The target is a transcriptional regulator with an XRE-family HTH domain, from Actinomycetes; the sequence shown may be only one domain of it. Regulators of this family typically use the helix-turn-helix to bind DNA.

Target sequence: MLEGVGGRLKRLRAQRRMTLTDVATATGISTSTMSRLETGQRRPTLELLLALSHVYRVPLDDLVAAPVQGDPRIRLKPSRVKGRTVIPLTQQPDGTQAWKIVIPTSKVTPELRAHDGHEWIYVLSGHLRLVLGAEDWVLAPGEVAEFSTDKPHWFGSTGDEPAEILSIFSRPGERMHVRGPAPHA

The binder is a minibinder of 64 residues, mostly two helices joined and preceded by loops.

Starting design: PKYLDFDNGSFDDNAELSDALIKLVAQLAQYYRYGIDNIDPSLYGISKEVVKAMYEKIKEYNEQ

Modelled complex:
């Protein structure tokens, strides 16, 4: 049985031990609107979902993703993103996201980006060029890099062959119950 | 309240979301770091401009 957005909103509120009045005070969403949302009598708007994501401190996709019923296997859905094949390996919207990324051979100039989060990369095949700030690394198959994504970074083709990687990305303050490994451990 | 405007690419974040658009929100939130190039707007019955508007709103929240 699929849990709708309304049922999920009710469960999240209950888990946080908030009354409808508590939510109304925090968001400006009336208690009648919250009740209708939770019972499926009203459909959400993007504005309402964003406000609730903030108040409940959960990623937006965690509010709205339908739960997968019964079968633990993930149907892989490859997408092309900027010439790369990106295959999501997770369905849980809890902030930790895993992908398999197939990077074709290319000779592109790195365009470094920075954003909140933490990334862990395992090279499955080929060689990966990783640029972190002023440093420029080449990772061989089986090698792992871990870094904070608030540093300017880029990864991609060395120009010599395609690469396949496993990428794990986590946002700060997501639902990890223990600290990650110490650096160099 | 305005609904999504397919002809002008405008977006009303107070418009009620269909089940299909709720799934789009989840997809945009999951892939926000990779942009919208992998989104086929015709699957959701909206324009690319509307998808971009929704994406920019979600990205703004994620980057606070």

All the structures here are computer models of the target and binder together, and every binding outcome is a prediction read from those models, not a measurement.

In the starting model, the binder's first loop runs along the target from Arg42 to Glu47. Phe11 rests on the target's Leu46, Leu17 holds the backbone at Arg43 and Pro44, and Asp19 forms a salt bridge with Arg43. Helix 1 follows, with Ile22 against Val5, Pro44 and Val64, and Val25 against Leu46 and Leu60. Helix 2 adds Lys57, Ile58 and Tyr61 around the target's Leu46 and Leu50. Each design below edits the best sequence so far, called the parent sequence.

## Design 1: D13A + E16N + A29S

Binding with D13A + E16N + A29S is predicted to improve, so all three edits carry forward. In the first loop, Asp13 pairs backbone to backbone with the target's Leu46 and Glu47, but its negative charge lies close to Glu47. Ala13 keeps the pairing and drops the charge. Asn16 gives up Glu16's salt bridge with Arg42 yet still touches Arg43. On helix 1, Ser29 adds a hydrogen bond to the backbone of Asp61. Elsewhere, Lys57 gains a salt bridge with Glu47, while Asn14 loses its hydrogen bond there. Relief of the like-charge clash is a plausible reason, but the three edits are not separated.

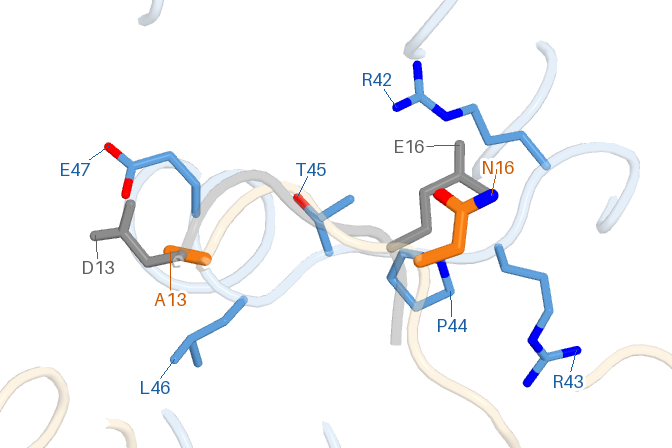
D13A and E16N in close-up, with the old side chains gray, the new ones orange and the target's Arg42, Arg43, Pro44, Thr45, Leu46 and Glu47 blue. Here and below, any dashes link polar atoms that lie close in one sampled model; the description keeps to bonds found in a majority of the models.

## Design 2: K2L

For the binder in complex with the target, the K2L variant is predicted to be an affinity-neutral change, and the parent sequence stays. Residue 2 lies near the start of the chain. Neither Lys2 nor Leu2 makes a lasting contact with the target, so trading charge for grease probably matters little here, although the modelled pose shifts somewhat.

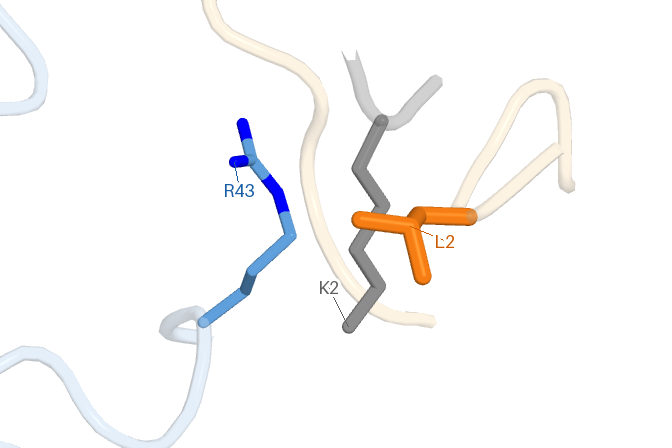
K2L in close-up, with the old binder laid onto the new pose and the target's Arg43 drawn.

## Design 3: A15P

With A15P in place, the binder is predicted to underperform the parent sequence by a wide margin, and the edit is dropped. Ala15 sits in the first loop and only grazes the target's Pro44, Thr45 and Leu46. The model finds no reliable placement for the Pro15 variant, so its contacts cannot be read. Proline is rigid, and it may disturb a loop whose neighbors, Ala13 and Leu17, both hold the target through their backbones.

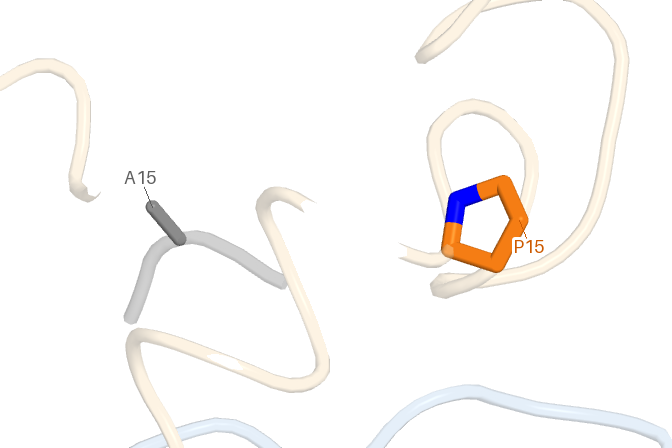
A15P in close-up, with the variant laid onto the earlier design's pose and no target residue close enough to be drawn.

## Design 4: L17Y

L17Y is predicted to weaken binding to the target severely, so Leu17 stays. This residue ends the first loop. Its backbone hydrogen-bonds to Arg43 and Pro44, and its side chain rests on Pro44 and Thr45. With Tyr17 the modelled complex is too uncertain to show what replaces those contacts. Tyrosine is larger and aromatic, and probably does not fit where leucine does.

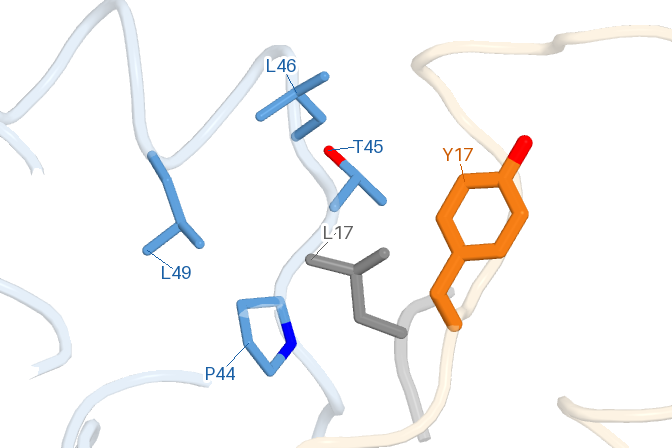
L17Y in close-up, with the variant laid onto the earlier design's pose beside the target's Pro44, Thr45, Leu46 and Leu49.

## Design 5: A13L

The A13L variant should, by prediction, bind the target less tightly than the parent sequence, which is kept. Ala13 contributes its backbone pairing with the target's Leu46 and Glu47. The model gives no dependable pose for Leu13, so the fate of that pairing is unknown. The likely problem is size: leucine is much bulkier than alanine at a spot where the backbone runs close to the target.

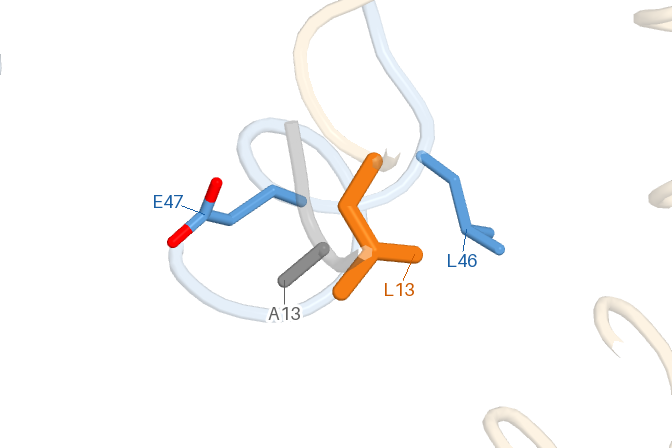
A13L in close-up, with the target's Leu46 and Glu47 drawn.

## Design 6: A13T

Binding with A13T is predicted to worsen, and Ala13 remains. This time the contacts are readable, and they look richer: Thr13 keeps the backbone pairing, touches Leu46 and Glu47, and adds a hydrogen bond to Glu47. Gln30 also gains contact with Asp61, while Tyr34 leaves Val81. The contact list does not account for the loss. As with Leu13, the added size may be costly, and an extra hydrogen bond is no guarantee of a better prediction.

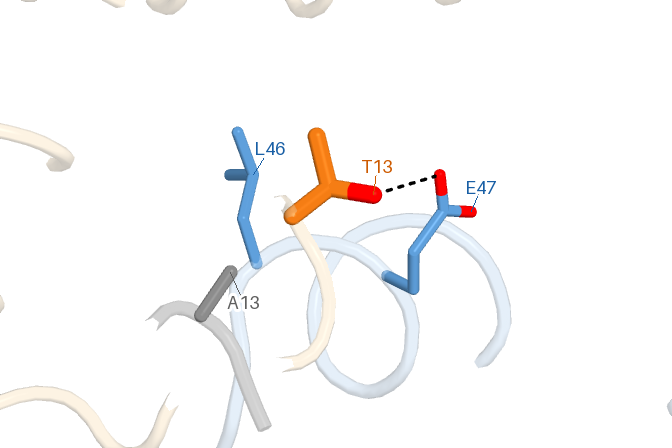
A13T in close-up, with the target's Leu46 and Glu47 drawn.

## Design 7: F11M

For the binder in complex with the target, the F11M variant is predicted to be an affinity-reducing change, so Phe11 stays. In the first loop, Phe11 lays its ring on the target's Leu46. No trustworthy position emerges for Met11. Both side chains are hydrophobic, so greasiness alone seems insufficient; the aromatic ring probably matters.

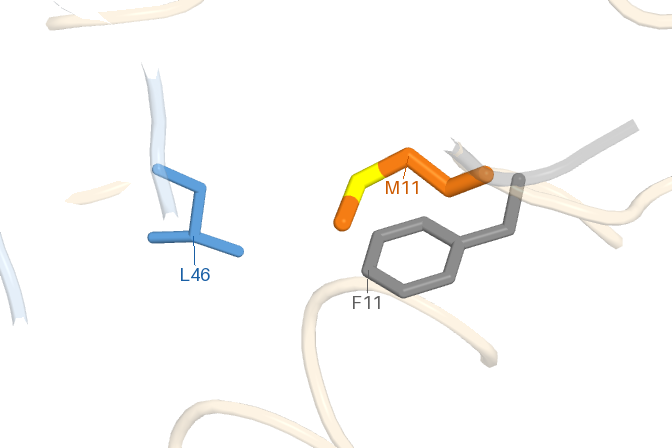
F11M in close-up, with the variant laid onto the earlier design's pose and the target's Leu46 drawn.

## Design 8: F11M + N14F + Y61M

With F11M + N14F + Y61M in place, the binder is predicted to fall far short of the parent sequence, and none of the edits is kept. Phe11 touches the target's Leu46, Asn14 touches Glu47, and on helix 2 Tyr61 touches Leu50 and His54. The new complex cannot be placed with confidence. F11M is already unfavorable alone; N14F and Y61M are untested separately. One possible reason is the loss of two aromatic rings from the interface.

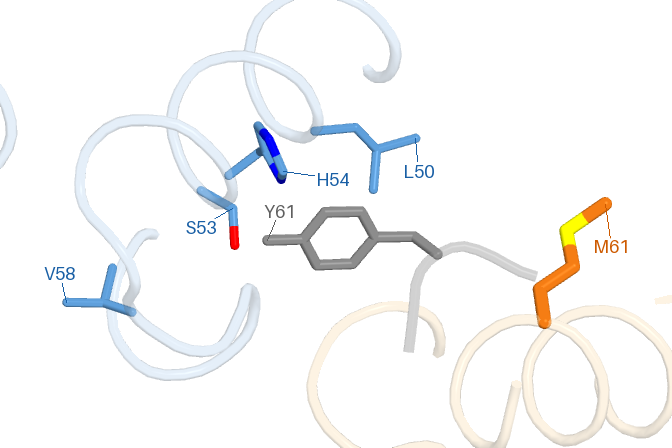
Y61M in close-up, with the variant laid onto the earlier design's pose beside the target's Leu50, Ser53, His54 and Val58.

## Design 9: A13D + L17D + Y32N

A13D + L17D + Y32N is predicted to weaken binding to the target greatly, and the parent sequence stands. A13D restores the starting design's acid near the target's Glu47. L17D puts a charge where a hydrophobic side chain meets Pro44 and Thr45. Tyr32, on helix 1, has no steady contact to lose. The variant's own pose is unclear. Misplaced negative charge is a reasonable suspect, but the edits cannot be told apart.

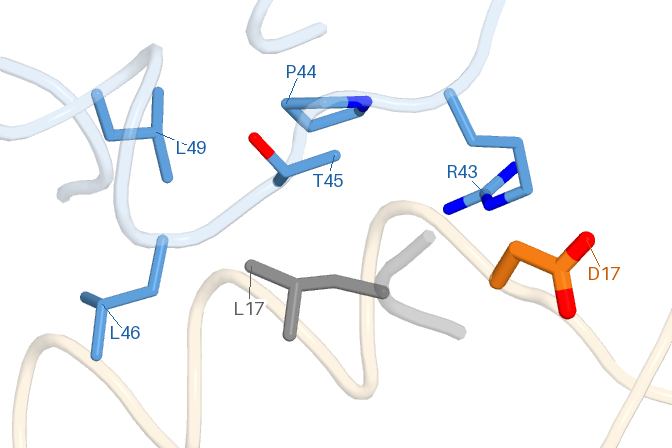
L17D in close-up, with the variant laid onto the earlier design's pose beside the target's Arg43, Pro44, Thr45, Leu46 and Leu49.

## Design 10: A15G + R33L + Y34F

The A15G + R33L + Y34F variant should, by prediction, bind the target far less tightly than the parent sequence, so all three edits are dropped. Ala15 merely brushes the Pro44 to Leu46 stretch, Arg33 has only light contact with the target's Arg113 and His115, and Tyr34 rests on Val81. The model cannot settle the new complex. These modest contacts do not explain so large a loss, and no single edit can be blamed.

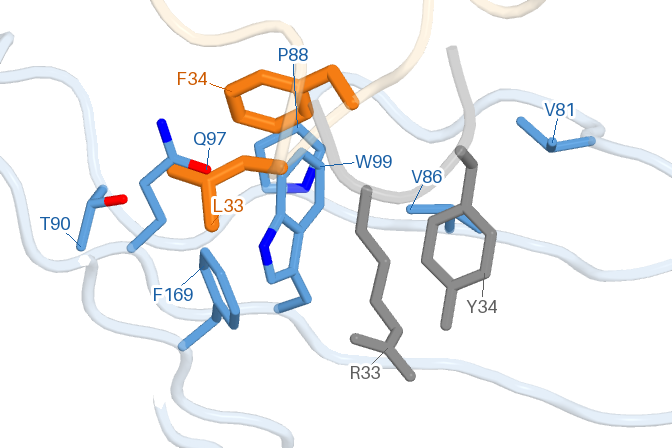
R33L and Y34F in close-up, with the variant laid onto the earlier design's pose beside the target's Val81, Val86, Pro88, Thr90, Gln97, Trp99 and Phe169.

## Design 11: S18N

Binding with S18N is predicted to worsen markedly, and Ser18 stays. Ser18 lies where the first loop meets helix 1 and makes only slight contact with the target's Arg43. The Asn18 complex has no pose worth interpreting. Both residues are polar and uncharged, so the larger size of asparagine is the simplest suspect.

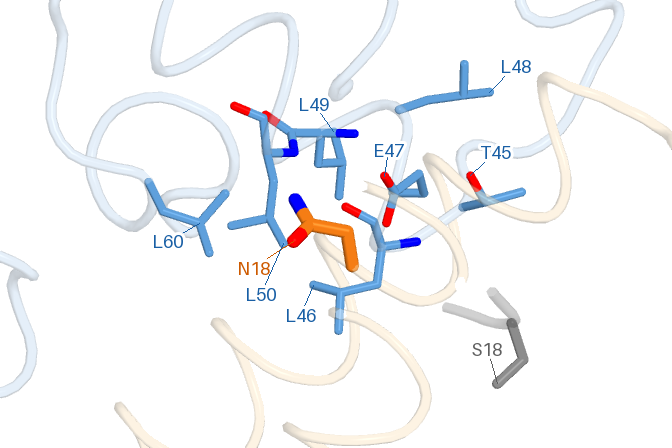
S18N in close-up, with the variant laid onto the earlier design's pose beside the target's Thr45, Leu46, Glu47, Leu48, Leu49, Leu50 and Leu60.

## Design 12: L17F

For the binder in complex with the target, the L17F variant is predicted to be a strongly affinity-reducing change, so Leu17 is retained. The starting contacts are those of Design 4: backbone bonds to Arg43 and Pro44, and side-chain contact with Pro44 and Thr45. Phe17 leaves the model equally unsure. Phenylalanine lacks tyrosine's hydroxyl, so the shared bulky ring is the likelier common fault.

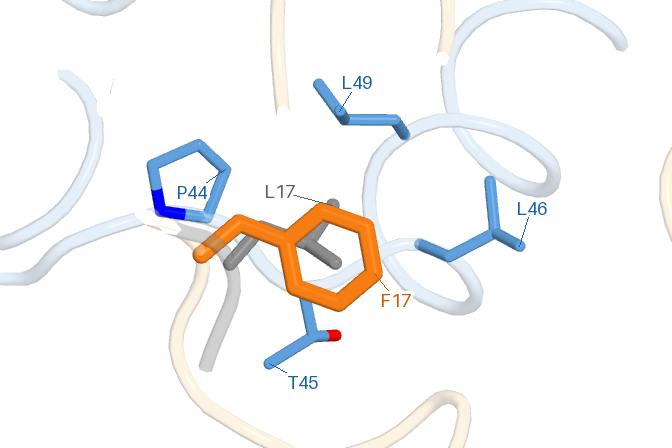
L17F in close-up, with the target's Pro44, Thr45, Leu46 and Leu49 drawn.

## Design 13: I22M

With I22M in place, the binder is predicted to match the parent sequence, which is left unchanged. Ile22, on helix 1, sits against the target's Val5, Pro44 and Val64. Met22 keeps all three and reaches Leu49, while Val25 gains Val64 as the pose shifts. The two side chains are similarly hydrophobic, which may be why the prediction barely moves.

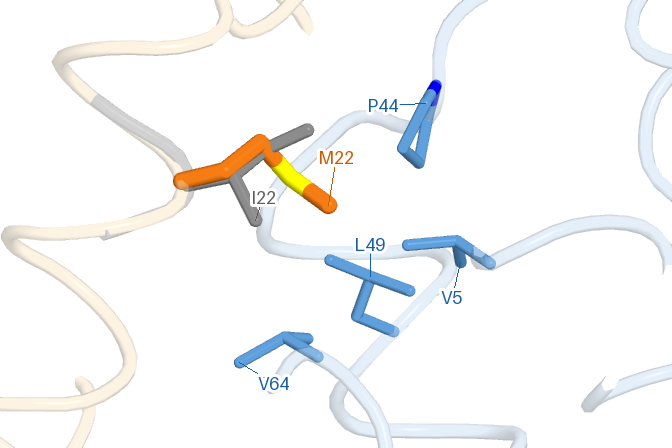
I22M in close-up, with the old binder laid onto the new pose beside the target's Val5, Pro44, Leu49 and Val64.

## Design 14: Q27E

Q27E is predicted to strengthen binding to the target, and Glu27 carries forward. Residue 27 is on helix 1, and neither Gln nor Glu holds a steady contact there. The pose shifts, and Gln30 now touches the target's Asp61. That same contact appears in the less favorable A13T design, so it is weak evidence. The contacts leave this gain unexplained.

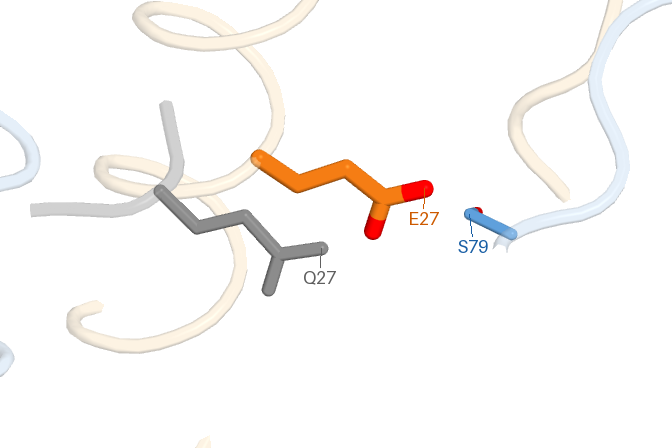
Q27E in close-up, with the target's Ser79 drawn.

## Design 15: D37M + I46V

The D37M + I46V variant should, by prediction, bind the target more tightly than the parent sequence, and both edits carry forward. Both residues lie in loops of the binder, and neither touches the target before or after. The changes appear elsewhere as the pose shifts: Arg33 gains a salt bridge with the target's Asp61 and contact with Pro59, Tyr34 reaches Pro78, and Tyr3 leaves Arg43. The new pairing of opposite charges may help, but which edit brings it about is unknown.

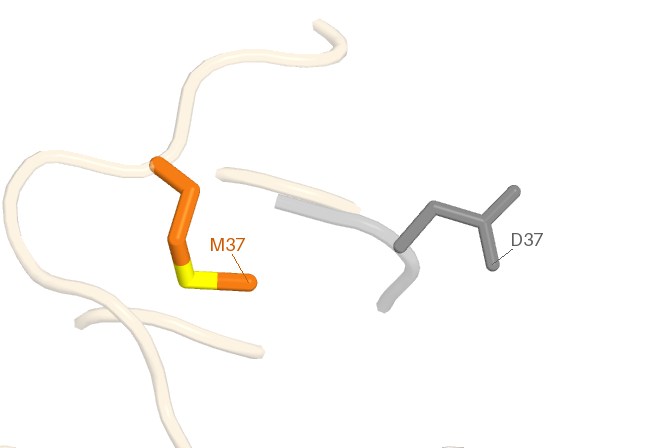
D37M in close-up, with the old binder laid onto the new pose and no target residue close enough to be drawn.

## Design 16: N62Y

Binding with N62Y is predicted to improve, so Tyr62 joins the parent sequence. Near the end of helix 2, Asn62 has no steady contact. Tyr62 makes a hydrogen bond to the backbone of the target's Leu60. Next door, Tyr61 trades a bond to the backbone of Leu50 for bonds to Ser53 and the backbone of His54. Tyrosine's greater size, with a polar group at its end, probably lets it reach what asparagine does not.

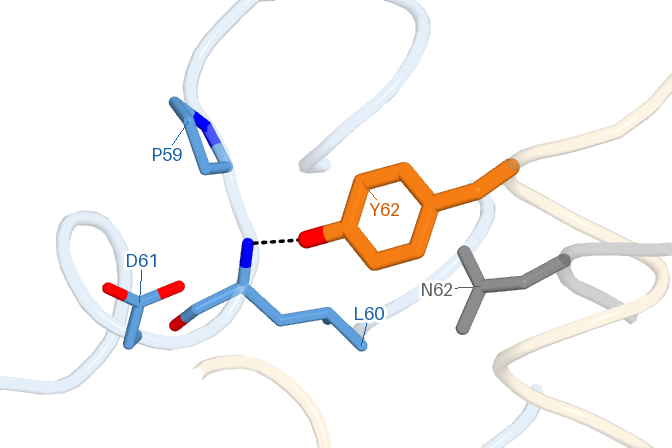
N62Y in close-up, with the target's Pro59, Leu60 and Asp61 drawn.

## Design 17: K57R

For the binder in complex with the target, the K57R variant is predicted to be an affinity-enhancing change, and Arg57 is carried forward. On helix 2, Lys57 rests on the target's Leu46 and Leu50 and forms a salt bridge with Glu47. Arg57 does the same. The listed contacts therefore do not separate the two, though arginine's larger charged group may suit this mixed greasy and acidic patch better.

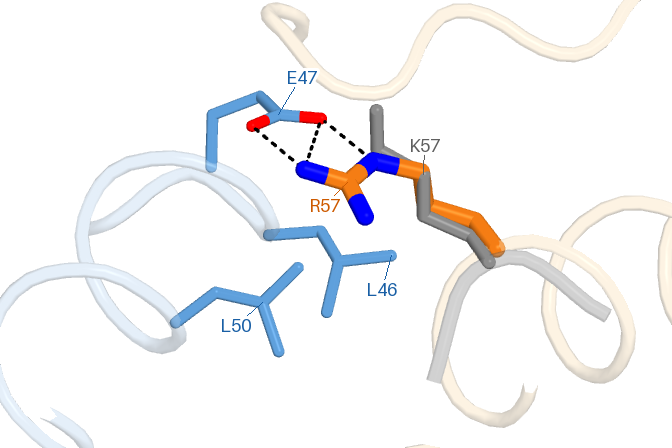
K57R in close-up, with the target's Leu46, Glu47 and Leu50 drawn.

## Design 18: A26G + S29A

With A26G + S29A in place, the binder is predicted to underperform the parent sequence, and both edits are dropped. On helix 1, Ala26 rests on the target's Asp61; Gly26 scarcely reaches it. Ala29 still touches Leu60 and Asp61 but loses Ser29's hydrogen bond to Asp61. Tyr61 also loses contact with Ser53. Less side chain and less polarity near Asp61 may explain the drop, with the two shares unresolved.

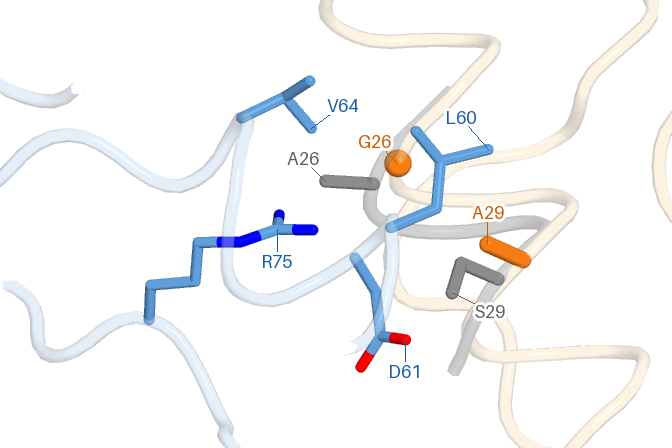
A26G and S29A in close-up, with the target's Leu60, Asp61, Val64 and Arg75 drawn.

## The final design

The best design is the parent sequence after K57R. It is predicted to bind far better than the starting design, and its modelled interface is confident.

Final design: PKYLDFDNGSFDANANLSDALIKLVAELSQYYRYGIMNIDPSLYGVSKEVVKAMYERIKEYYEQ

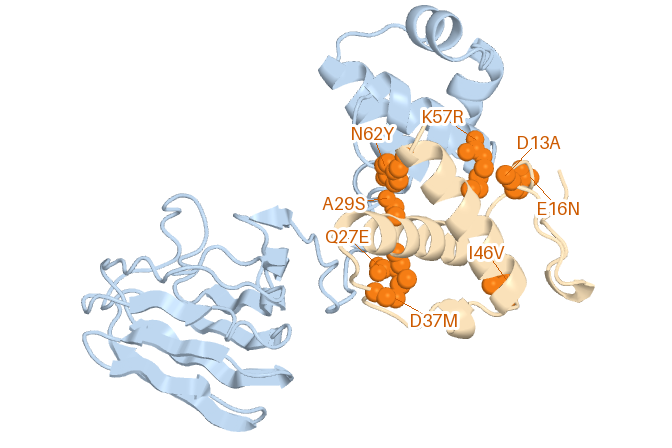
The whole final complex, with the target pale blue, the binder pale orange and the side chains that differ from the start shown as orange spheres.

## What this target wants from a binder

The predictions favor a close-fitting first loop along the target's Arg42 to Glu47. Position 13 wants a small, uncharged side chain: Ala does better than Leu or Thr, and Asp appears only in less favored combinations. Position 17 wants Leu, since both aromatic replacements fail badly. Position 11 favors Phe over Met, and positions 15 and 18 favor Ala over Pro and Ser over Asn.

On helix 1, position 22 needs a hydrophobic side chain, and Ile and Met serve equally well. Near the target's Asp61, the predictions lean toward Ala26 and Ser29, though these were not tested apart, and the salt bridge from Arg33 looks useful. On helix 2, position 57 wants a positive charge facing Glu47, with Arg preferred to Lys, and position 62 favors Tyr over Asn.

What to avoid is bulk or rigidity in the first loop and, more tentatively, acid beside Glu47. Q27E and the D37M + I46V pair are also favored, but without direct contacts to explain them, they are better treated as observations than as rules.